Student: The target is 6-O-methylguanine-DNA methyltransferase: MPKIPTDEQLTFHYAVYSKILQIPKGHVTSYGQISRLIHCPRNARQVGMSLKHMDYYVEFLRDTNGDQIFDLSLIPWWRVINSQGTISKRDTDQAVLRQVQRLTDEDVEVEKFDWTSRSRPPSSWTPYHVDFQRYGWFPEVEDEDEEENDHTQIKVEDTGELD

The starting binder is: QTLSAPAQFLYRYVKHGSKKMRRMMLKDFPLPEEEKEMIIEMLEAIDAAAGDDEDFGYNFDDEFDDDQ

The predicted pose of the binder on its target:
């Protein structure tokens, strides 16, 4: 029996879905970018879990009149992929193909790599890849500069999915 | 003044966010500026009453069993 989410947990999920709604049609971003945009930079894994269980969490996100805040059919979950540009593995191959179809319907090219080569990806990846140079959405994260000694270091994005 | 239903909803959740998350949520959510100012005042009152122990990173132990 799943636990009823706390208000802190619901705040996180609200922030995730609200930010994902801002991803423009025909673009993709990473789980890690979403986590940075909502100022939870260490929570890329929880972004993935929020999307995995989206149908559960949206039921608790209601206004004071009891009406749902989010329409599940309108949240563009398919626009979030891992930081390497690869569509993440899901419970079924059909779920992966549904994500591919949603992206293709938006004119996002999804390439399928041939697994017969030696370059075998981690088990959490699929063969489907999207070119971030062409389709990426990585806006600057606001409010980053006042608390940190952020030197201009080149940072590799987190792997993004559930880390 | 009584906050509108959308503003009451936003306040319910934004009060659990970090300072940066609160600013992001208030910027992104479409409300009249008067209501945003009211929410900000309410948040400042909570922070003053609670002291400075509200340093948040959301640390979710999994609500579901963790797998990949």
């Amino acid at each position: 029996m799943p636990k009823i989410p706390t208000d802190e947990q619901l705040t996180f999920h609200y922030a995730v879905y609200s930010k994902i709604l801002q991803i423009p049609k025909g673009h993709v971003t990473s789980y890690g970018q979403i986590s940075r945009l909502i100022h939870c930079p260490r929570n890329a894994r929880q972004v993935g879990m929020s999307l995995k269980h989206m149908d559960y969490y949206v039921e608790f996100l209601r206004d004071t009149n009891g009406d749902q805040i989010f329409d599940l059919s309108l949240i563009p979950w398919w626009r979030v992929i891992n930081s390497q540009g690869t569509i993440s593995k899901r419970d079924t191959d059909q779920a992966v193909l549904r994500q591919v179809q949603r992206l293709t319907d938006e004119d996002v090219e999804v390439e399928k790599f041939d697994w017969t080569s030696r370059s075998r990806p981690p088990s959490s990846w699929t063969p489907y890849h999207v070119d971030f140079q062409r389709y990426g959405w990585f806006p600057e994260v606001e409010d980053e500069d006042e608390e940190e000694n952020d030197h201009t270091q080149i940072k590799v994005e987190d792997t993004g999915e559930l880390d | 003044q009584t906050l509108s239903a959308p503003a009451q909803f936003l306040y319910r959740y934004v009060k659990h966010g970090s300072k940066k998350m609160r600013r992001m949520m208030l910027k992104d959510f479409p409300l009249p500026e008067e209501e945003k100012e009211m929410i900000i005042e309410m948040l400042e009152a909570i922070d003053a009453a609670a002291g400075d122990d509200e340093d948040f990173g959301y640390n979710f132990d999994d609500e579901f069993d963790d797998d990949q």

Tutor: Every structure and binding outcome here is computed from models of the two proteins together, rather than measured.

Student: The first candidate changes binder Gly17 to Asp and Lys20 to Arg. Gly17, in a loop, grazes target Thr11. Lys20, in helix 2, rests against target His39 and Asp143, hydrogen bonding to the latter's backbone.

Tutor: Predicted affinity is far lower, and the binder has no reliable placement. The loop may need glycine's flexibility, or arginine may fit poorly, but the effects cannot be separated.

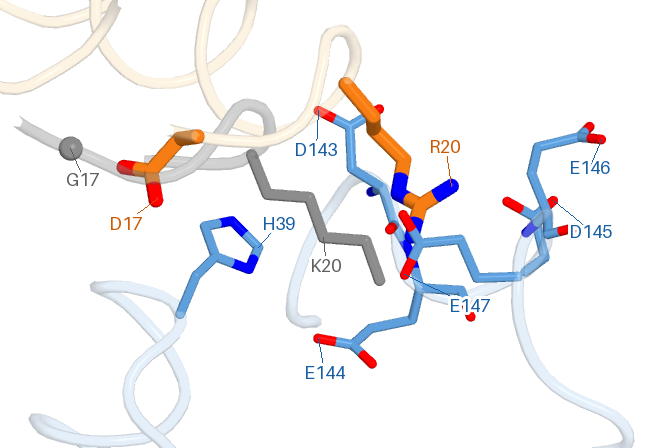
Gly17 to Asp and Lys20 to Arg on the earlier pose, near target His39 and Asp143, with old side chains gray, new ones orange and target residues blue. Each close-up shows one of several predicted models, with close polar atoms joined by dashes; the description keeps to bonds found in a majority of the models.

Student: What about Phe60 to Tyr? This binder loop residue lies against target Gln9, Phe12 and Gln46.

Tutor: The prediction is about level. The binder shifts and the tyrosine meets target Met49 instead, apparently an even trade.

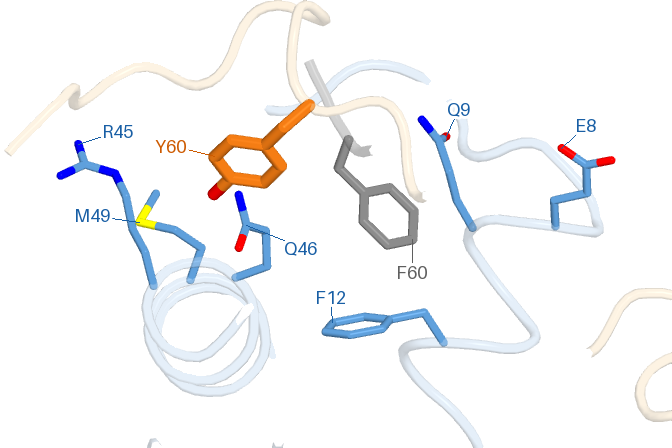
Phe60 to Tyr, with target Gln9, Phe12, Gln46 and Met49.

Student: And Lys20 to Tyr, at the contact with target His39 and Asp143?

Tutor: It comes out behind in the prediction, with no dependable pose. Lysine's slim, flexible chain and positive tip may suit this acidic stretch better than a bulky ring.

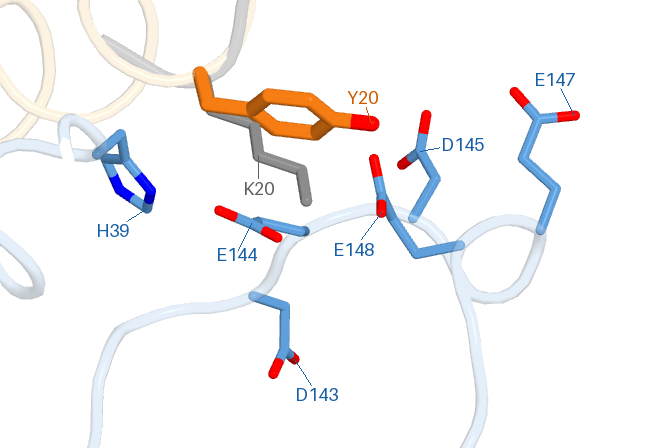
Lys20 to Tyr, with target His39, Asp143 and Asp145.

Student: Next is Met21 to Ile in helix 2. The methionine lightly brushes target Thr11, Ala15, Ile38, His39 and Cys40.

Tutor: This is expected to be a much weaker binder, and its position is uncertain. Isoleucine branches close to the backbone, so it perhaps cannot fit where methionine bends into place.

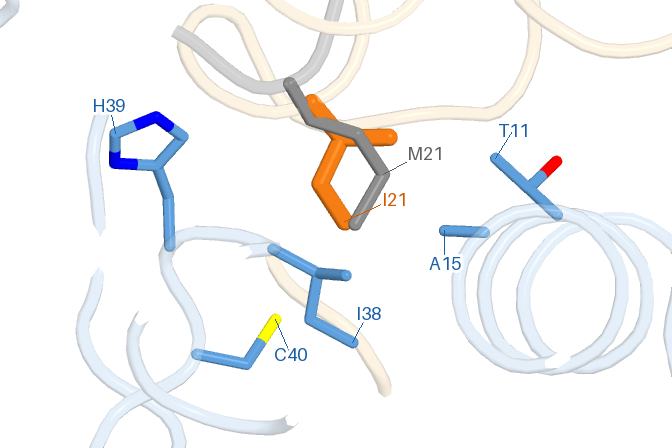
Met21 to Ile, with target Thr11, Ala15, Ile38, His39 and Cys40.

Student: How does Phe29 to Ser fare? That loop ring leans on target Tyr14.

Tutor: It comes out ahead in the prediction and becomes the running best. Serine makes no lasting target contact, while binder Tyr58 gains one with target Gln9. Removing the ring may let the binder settle, though the contacts hardly explain the gain.

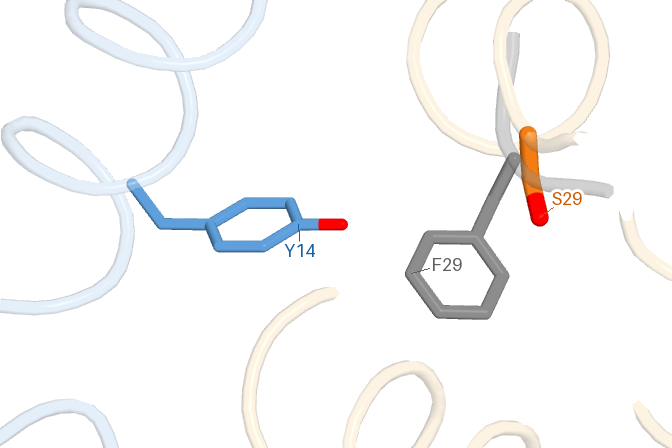
Phe29 to Ser, with target Tyr14.

Student: Now take Met24 to Ala with Asp62 to Glu. Met24, in helix 2, nestles against target Lys19 and Ile38, while the loop's Asp62 has no regular partner.

Tutor: The pair is inferior by the score. Ala24 only skims target Leu37 and His39, and binder Lys20 and Arg23 lose target Asp143, although Glu62 gains a backbone hydrogen bond with target Gln9. Lost hydrophobic bulk is a plausible cause, but neither substitution is isolated.

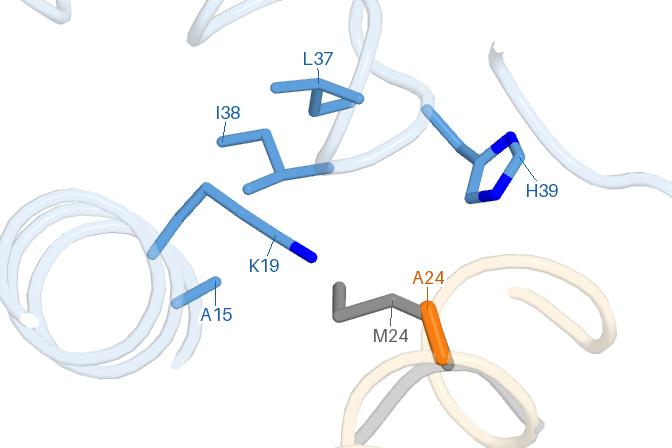
Met24 to Ala, with target Lys19, Leu37, Ile38 and His39.

Student: What of Arg23 to Lys? This helix 2 arginine forms a salt bridge with target Asp143.

Tutor: Predicted affinity is lower. The pose moves, the bridge disappears and the lysine merely grazes target Glu144 and Glu146. Charge alone seems insufficient, so arginine's reach and broad hydrogen-bonding tip probably matter.

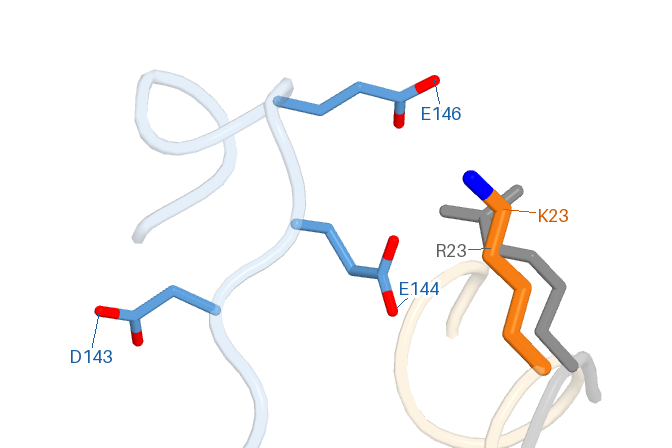
Arg23 to Lys, with target Asp143, Glu144 and Glu146.

Student: Consider Lys27 to Arg with Glu54 to Asp. Lys27, in helix 2, pairs with target Glu142, and the loop's Glu54 holds nothing consistently.

Tutor: This candidate is superior by the score, so both substitutions enter the running best. In a shifted pose, Arg27 bridges to target Glu142 and Asp143, despite the like charge of target Lys19 nearby. Asp54 stays unengaged. The added salt bridge may help, but the credit belongs to the pair.

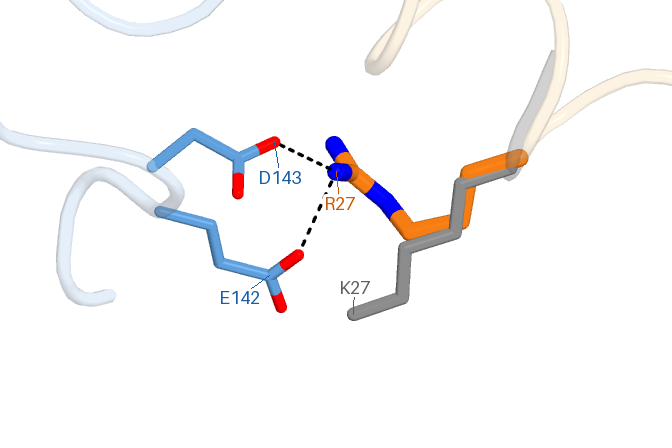
Lys27 to Arg, with target Glu142 and Asp143.

Student: In helix 1, what about Ala5 to Val and Leu10 to Val? Ala5 skims target Asp63, Thr64 and Asn65, and Leu10 presses on target Tyr14.

Tutor: Predicted affinity is essentially unchanged. Both valines touch the target only lightly, and binder Tyr13 picks up target Tyr14 and Leu61, which may compensate.

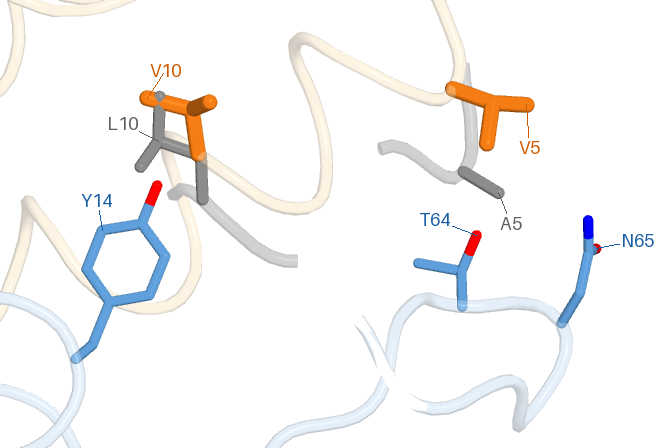
Ala5 to Val and Leu10 to Val, with target Tyr14, Thr64 and Asn65.

Student: Then Tyr13 to Phe with Glu63 to Asp? Tyr13, in helix 1, contacts target Asp7, Leu10 and Thr11. The loop's Glu63 lies against target Gln9 and hydrogen bonds to target Tyr57.

Tutor: They tie with the running best in the prediction. The binder shifts, Phe13 keeps those contacts and adds target Leu61, and Asp63 hydrogen bonds to target Gln9. The tyrosine's hydroxyl looks dispensable in this setting.

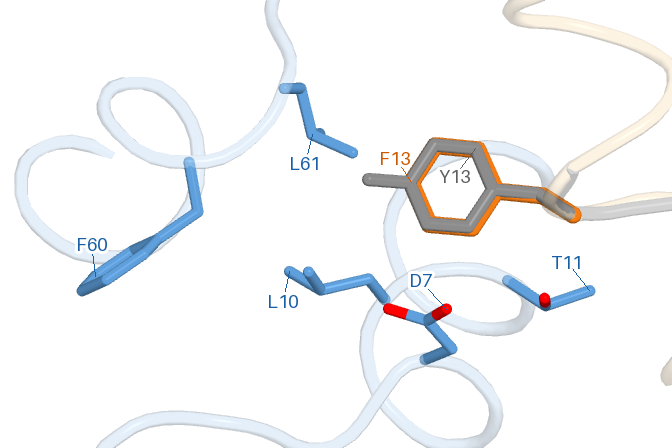
Tyr13 to Phe, with target Asp7, Leu10, Thr11 and Leu61.

Student: Suppose Ala5 goes to Leu and Arg23 to Leu. Ala5 sits loosely by target Thr64, and Arg23 bridges to target Asp143.

Tutor: That is expected to be a weaker binder. The pose changes, leaving Leu5 just brushing target Thr64 and Leu23 just brushing target Asp145. Losing the salt bridge fits the earlier lysine result, although Leu5 could contribute.

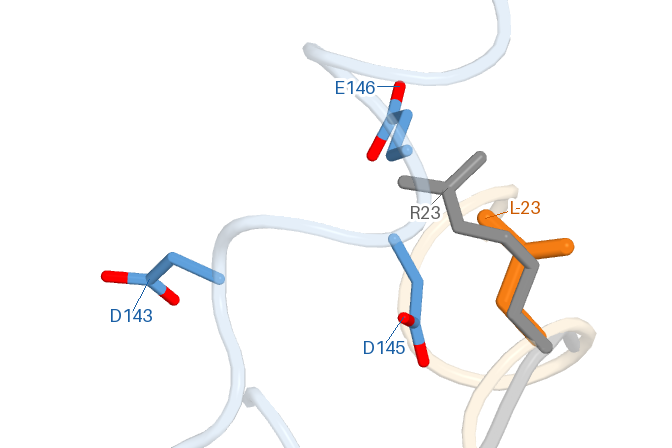
Arg23 to Leu, with target Asp143, Asp145 and Glu146.

Student: And Asp53 to Gly, at a loop position with no persistent target contact?

Tutor: The score barely moves. Glycine is equally unengaged, and although binder Lys20 regains its hydrogen bond to the backbone of target Asp143, no advantage follows.

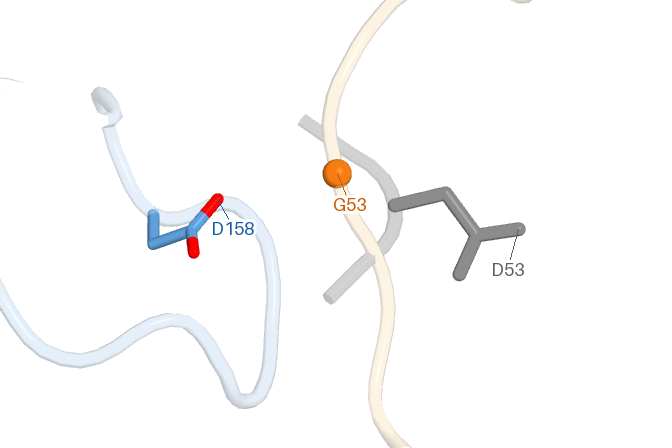
Asp53 to Gly, with target Asp158.

Student: What happens with Asp28 to Glu and Phe64 to Val? Asp28, in helix 2, bridges to target Lys19 and hydrogen bonds to target Gln22. The loop's Phe64 sits among target Pro2, Met49, His53 and Tyr57.

Tutor: The candidate falls behind in the prediction. The binder moves, and Glu28 keeps its partners, but Val64 reaches only target Met49 and Lys52. I suspect valine is too small for that largely hydrophobic, aromatic patch, though the substitutions come together.

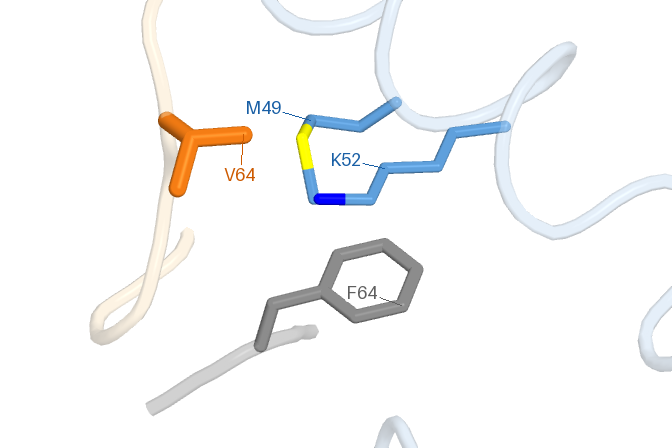
Phe64 to Val, with the old binder laid onto the new pose beside target Met49 and Lys52.

Student: How about Glu63 to Tyr, where the glutamate meets target Gln9 and Tyr57?

Tutor: It is inferior by the score. The tyrosine adds target Pro5 and a hydrogen bond to target His13, but the pose shifts and binder Phe56 loses target Thr11, Phe12 and Cys40. Accommodating the ring may cost more than it brings.

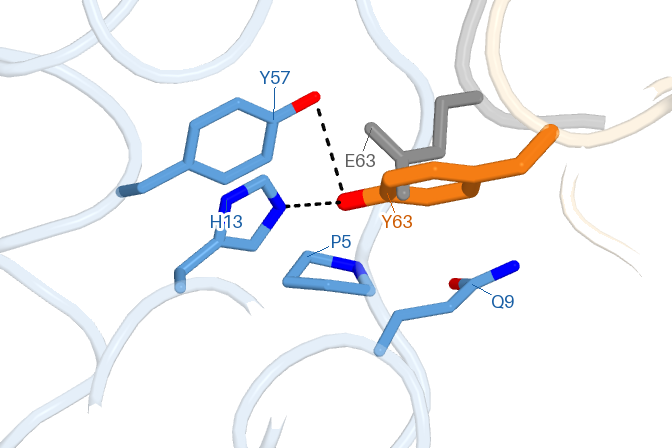
Glu63 to Tyr, with target Pro5, Gln9, His13 and Tyr57.

Student: Nearby in the loop, Asn59 has a backbone hydrogen bond with target Gln9. What does Asn59 to Met do?

Tutor: Predicted affinity drops. Methionine lies against target Glu8 and Gln9, while the binder shifts and its Tyr58 loses target Gln9, Phe12 and Gln46. The longer, greasier chain seems to unseat its aromatic neighbour.

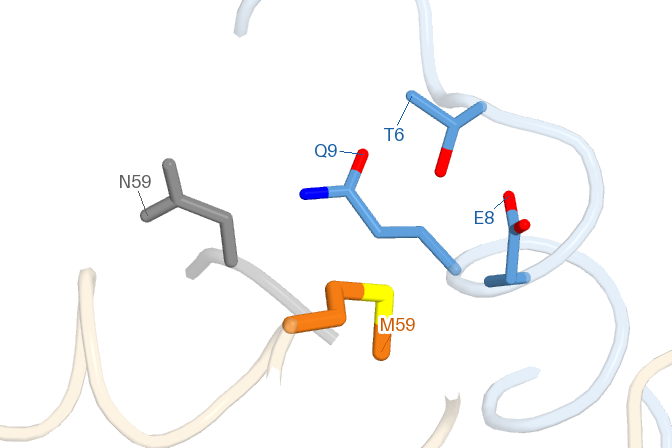
Asn59 to Met, with target Thr6, Glu8 and Gln9.

Student: And Asp66 to Glu? That loop aspartate has no stable target partner.

Tutor: It draws level in the prediction. Glutamate reaches target Lys52, but a salt bridge on a flexible end, probably exposed to water, may be worth little.

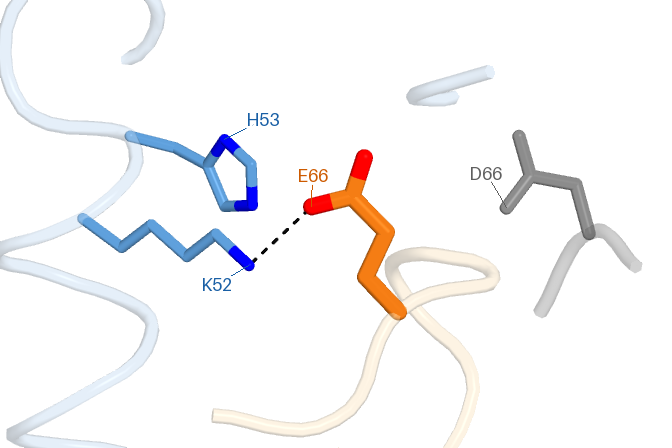
Asp66 to Glu, with the old binder laid onto the new pose beside target Lys52 and His53.

Student: What about Asn59 to Asp, at that backbone hydrogen bond with target Gln9?

Tutor: Expected binding is much the same. Aspartate only grazes target Gln9, which suggests that staying small and polar matters more here than the hydrogen bond.

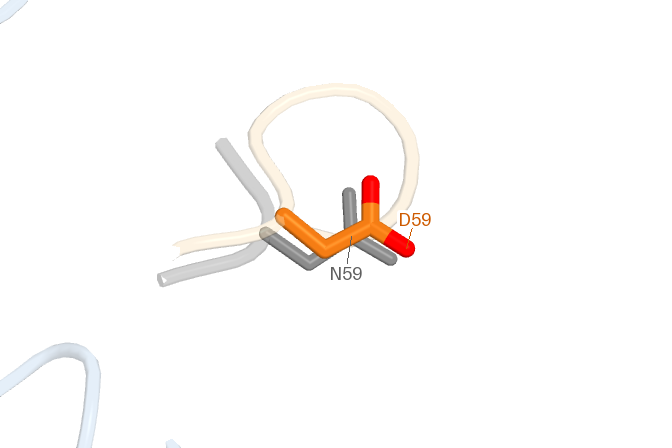
Asn59 to Asp, with no target residue close enough to draw.

Student: Take Phe9 to Thr in helix 1. The ring contacts target Tyr14, Leu61, Arg62, Asp63 and Ile69.

Tutor: This is expected to be a stronger binder and becomes the running best. Threonine keeps target Asp63 and Ile69 and hydrogen bonds to the backbone of target Thr64. Binder Tyr13 gains target Tyr14 and Leu61, and binder Arg12 trades target Asp7 for the backbone of target Arg62. Those rearrangements also appear in candidates that bring no gain, so threonine's own fit is the likelier reason.

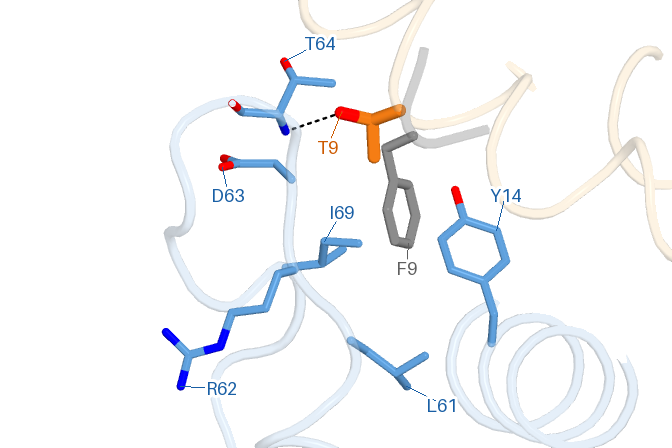
Phe9 to Thr, with target Tyr14, Leu61, Arg62, Asp63, Thr64 and Ile69.

Student: And Asp61 to Ala, where the loop makes no enduring target contact?

Tutor: Predicted affinity holds steady. Alanine finds no partner either, so this side chain seems to matter little.

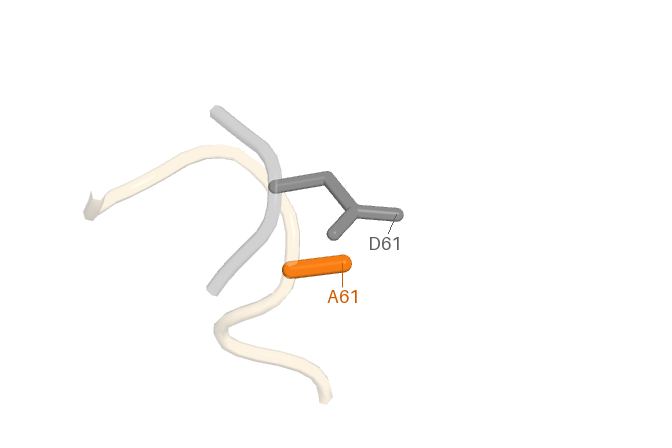
Asp61 to Ala, with no target residue close enough to draw.

Student: Which design is best overall?

Tutor: The one combining Phe29 to Ser, Lys27 to Arg, Glu54 to Asp and Phe9 to Thr. It is far ahead of the start in the prediction, with a confidently modelled interface. Its sequence is: QTLSAPAQTLYRYVKHGSKKMRRMMLRDSPLPEEEKEMIIEMLEAIDAAAGDDDDFGYNFDDEFDDDQ

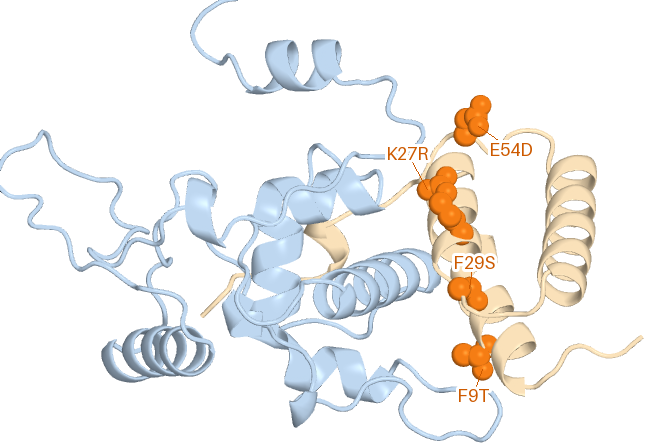
The final complex, with the target pale blue, the binder pale orange and side chains that differ from the start as orange spheres.

Student: So what does this target want from a binder?

Tutor: On helix 1, the predictions favor small, polar Thr9 beside the target loop around Thr64, and an aromatic ring at binder position 13 against target Leu10 and Leu61.

On helix 2, they favor Lys20, Arg23 and Arg27 facing the target's acidic stretch from Glu142 to Asp145, and an acid at binder position 28 for target Lys19. Flexible Met21 is worth keeping, probably along with Met24 against target Ile38. Just beyond the helix, serine is preferred to phenylalanine at binder position 29.

In the long loop, they favor keeping the binder's aromatic residues: Phe56 by target Cys40, Tyr58 and Phe60 by target Phe12 and Gln46, and Phe64 by target Met49 and His53. Between them, binder positions 59 and 63 suit a short polar and an acidic side chain, respectively.

The predictions argue against branching at binder position 21, replacing Arg23, and adding bulk at 20, 59 or 63. Changing Gly17 and shrinking Met24 or Phe64 also look risky, though that evidence comes only from paired substitutions.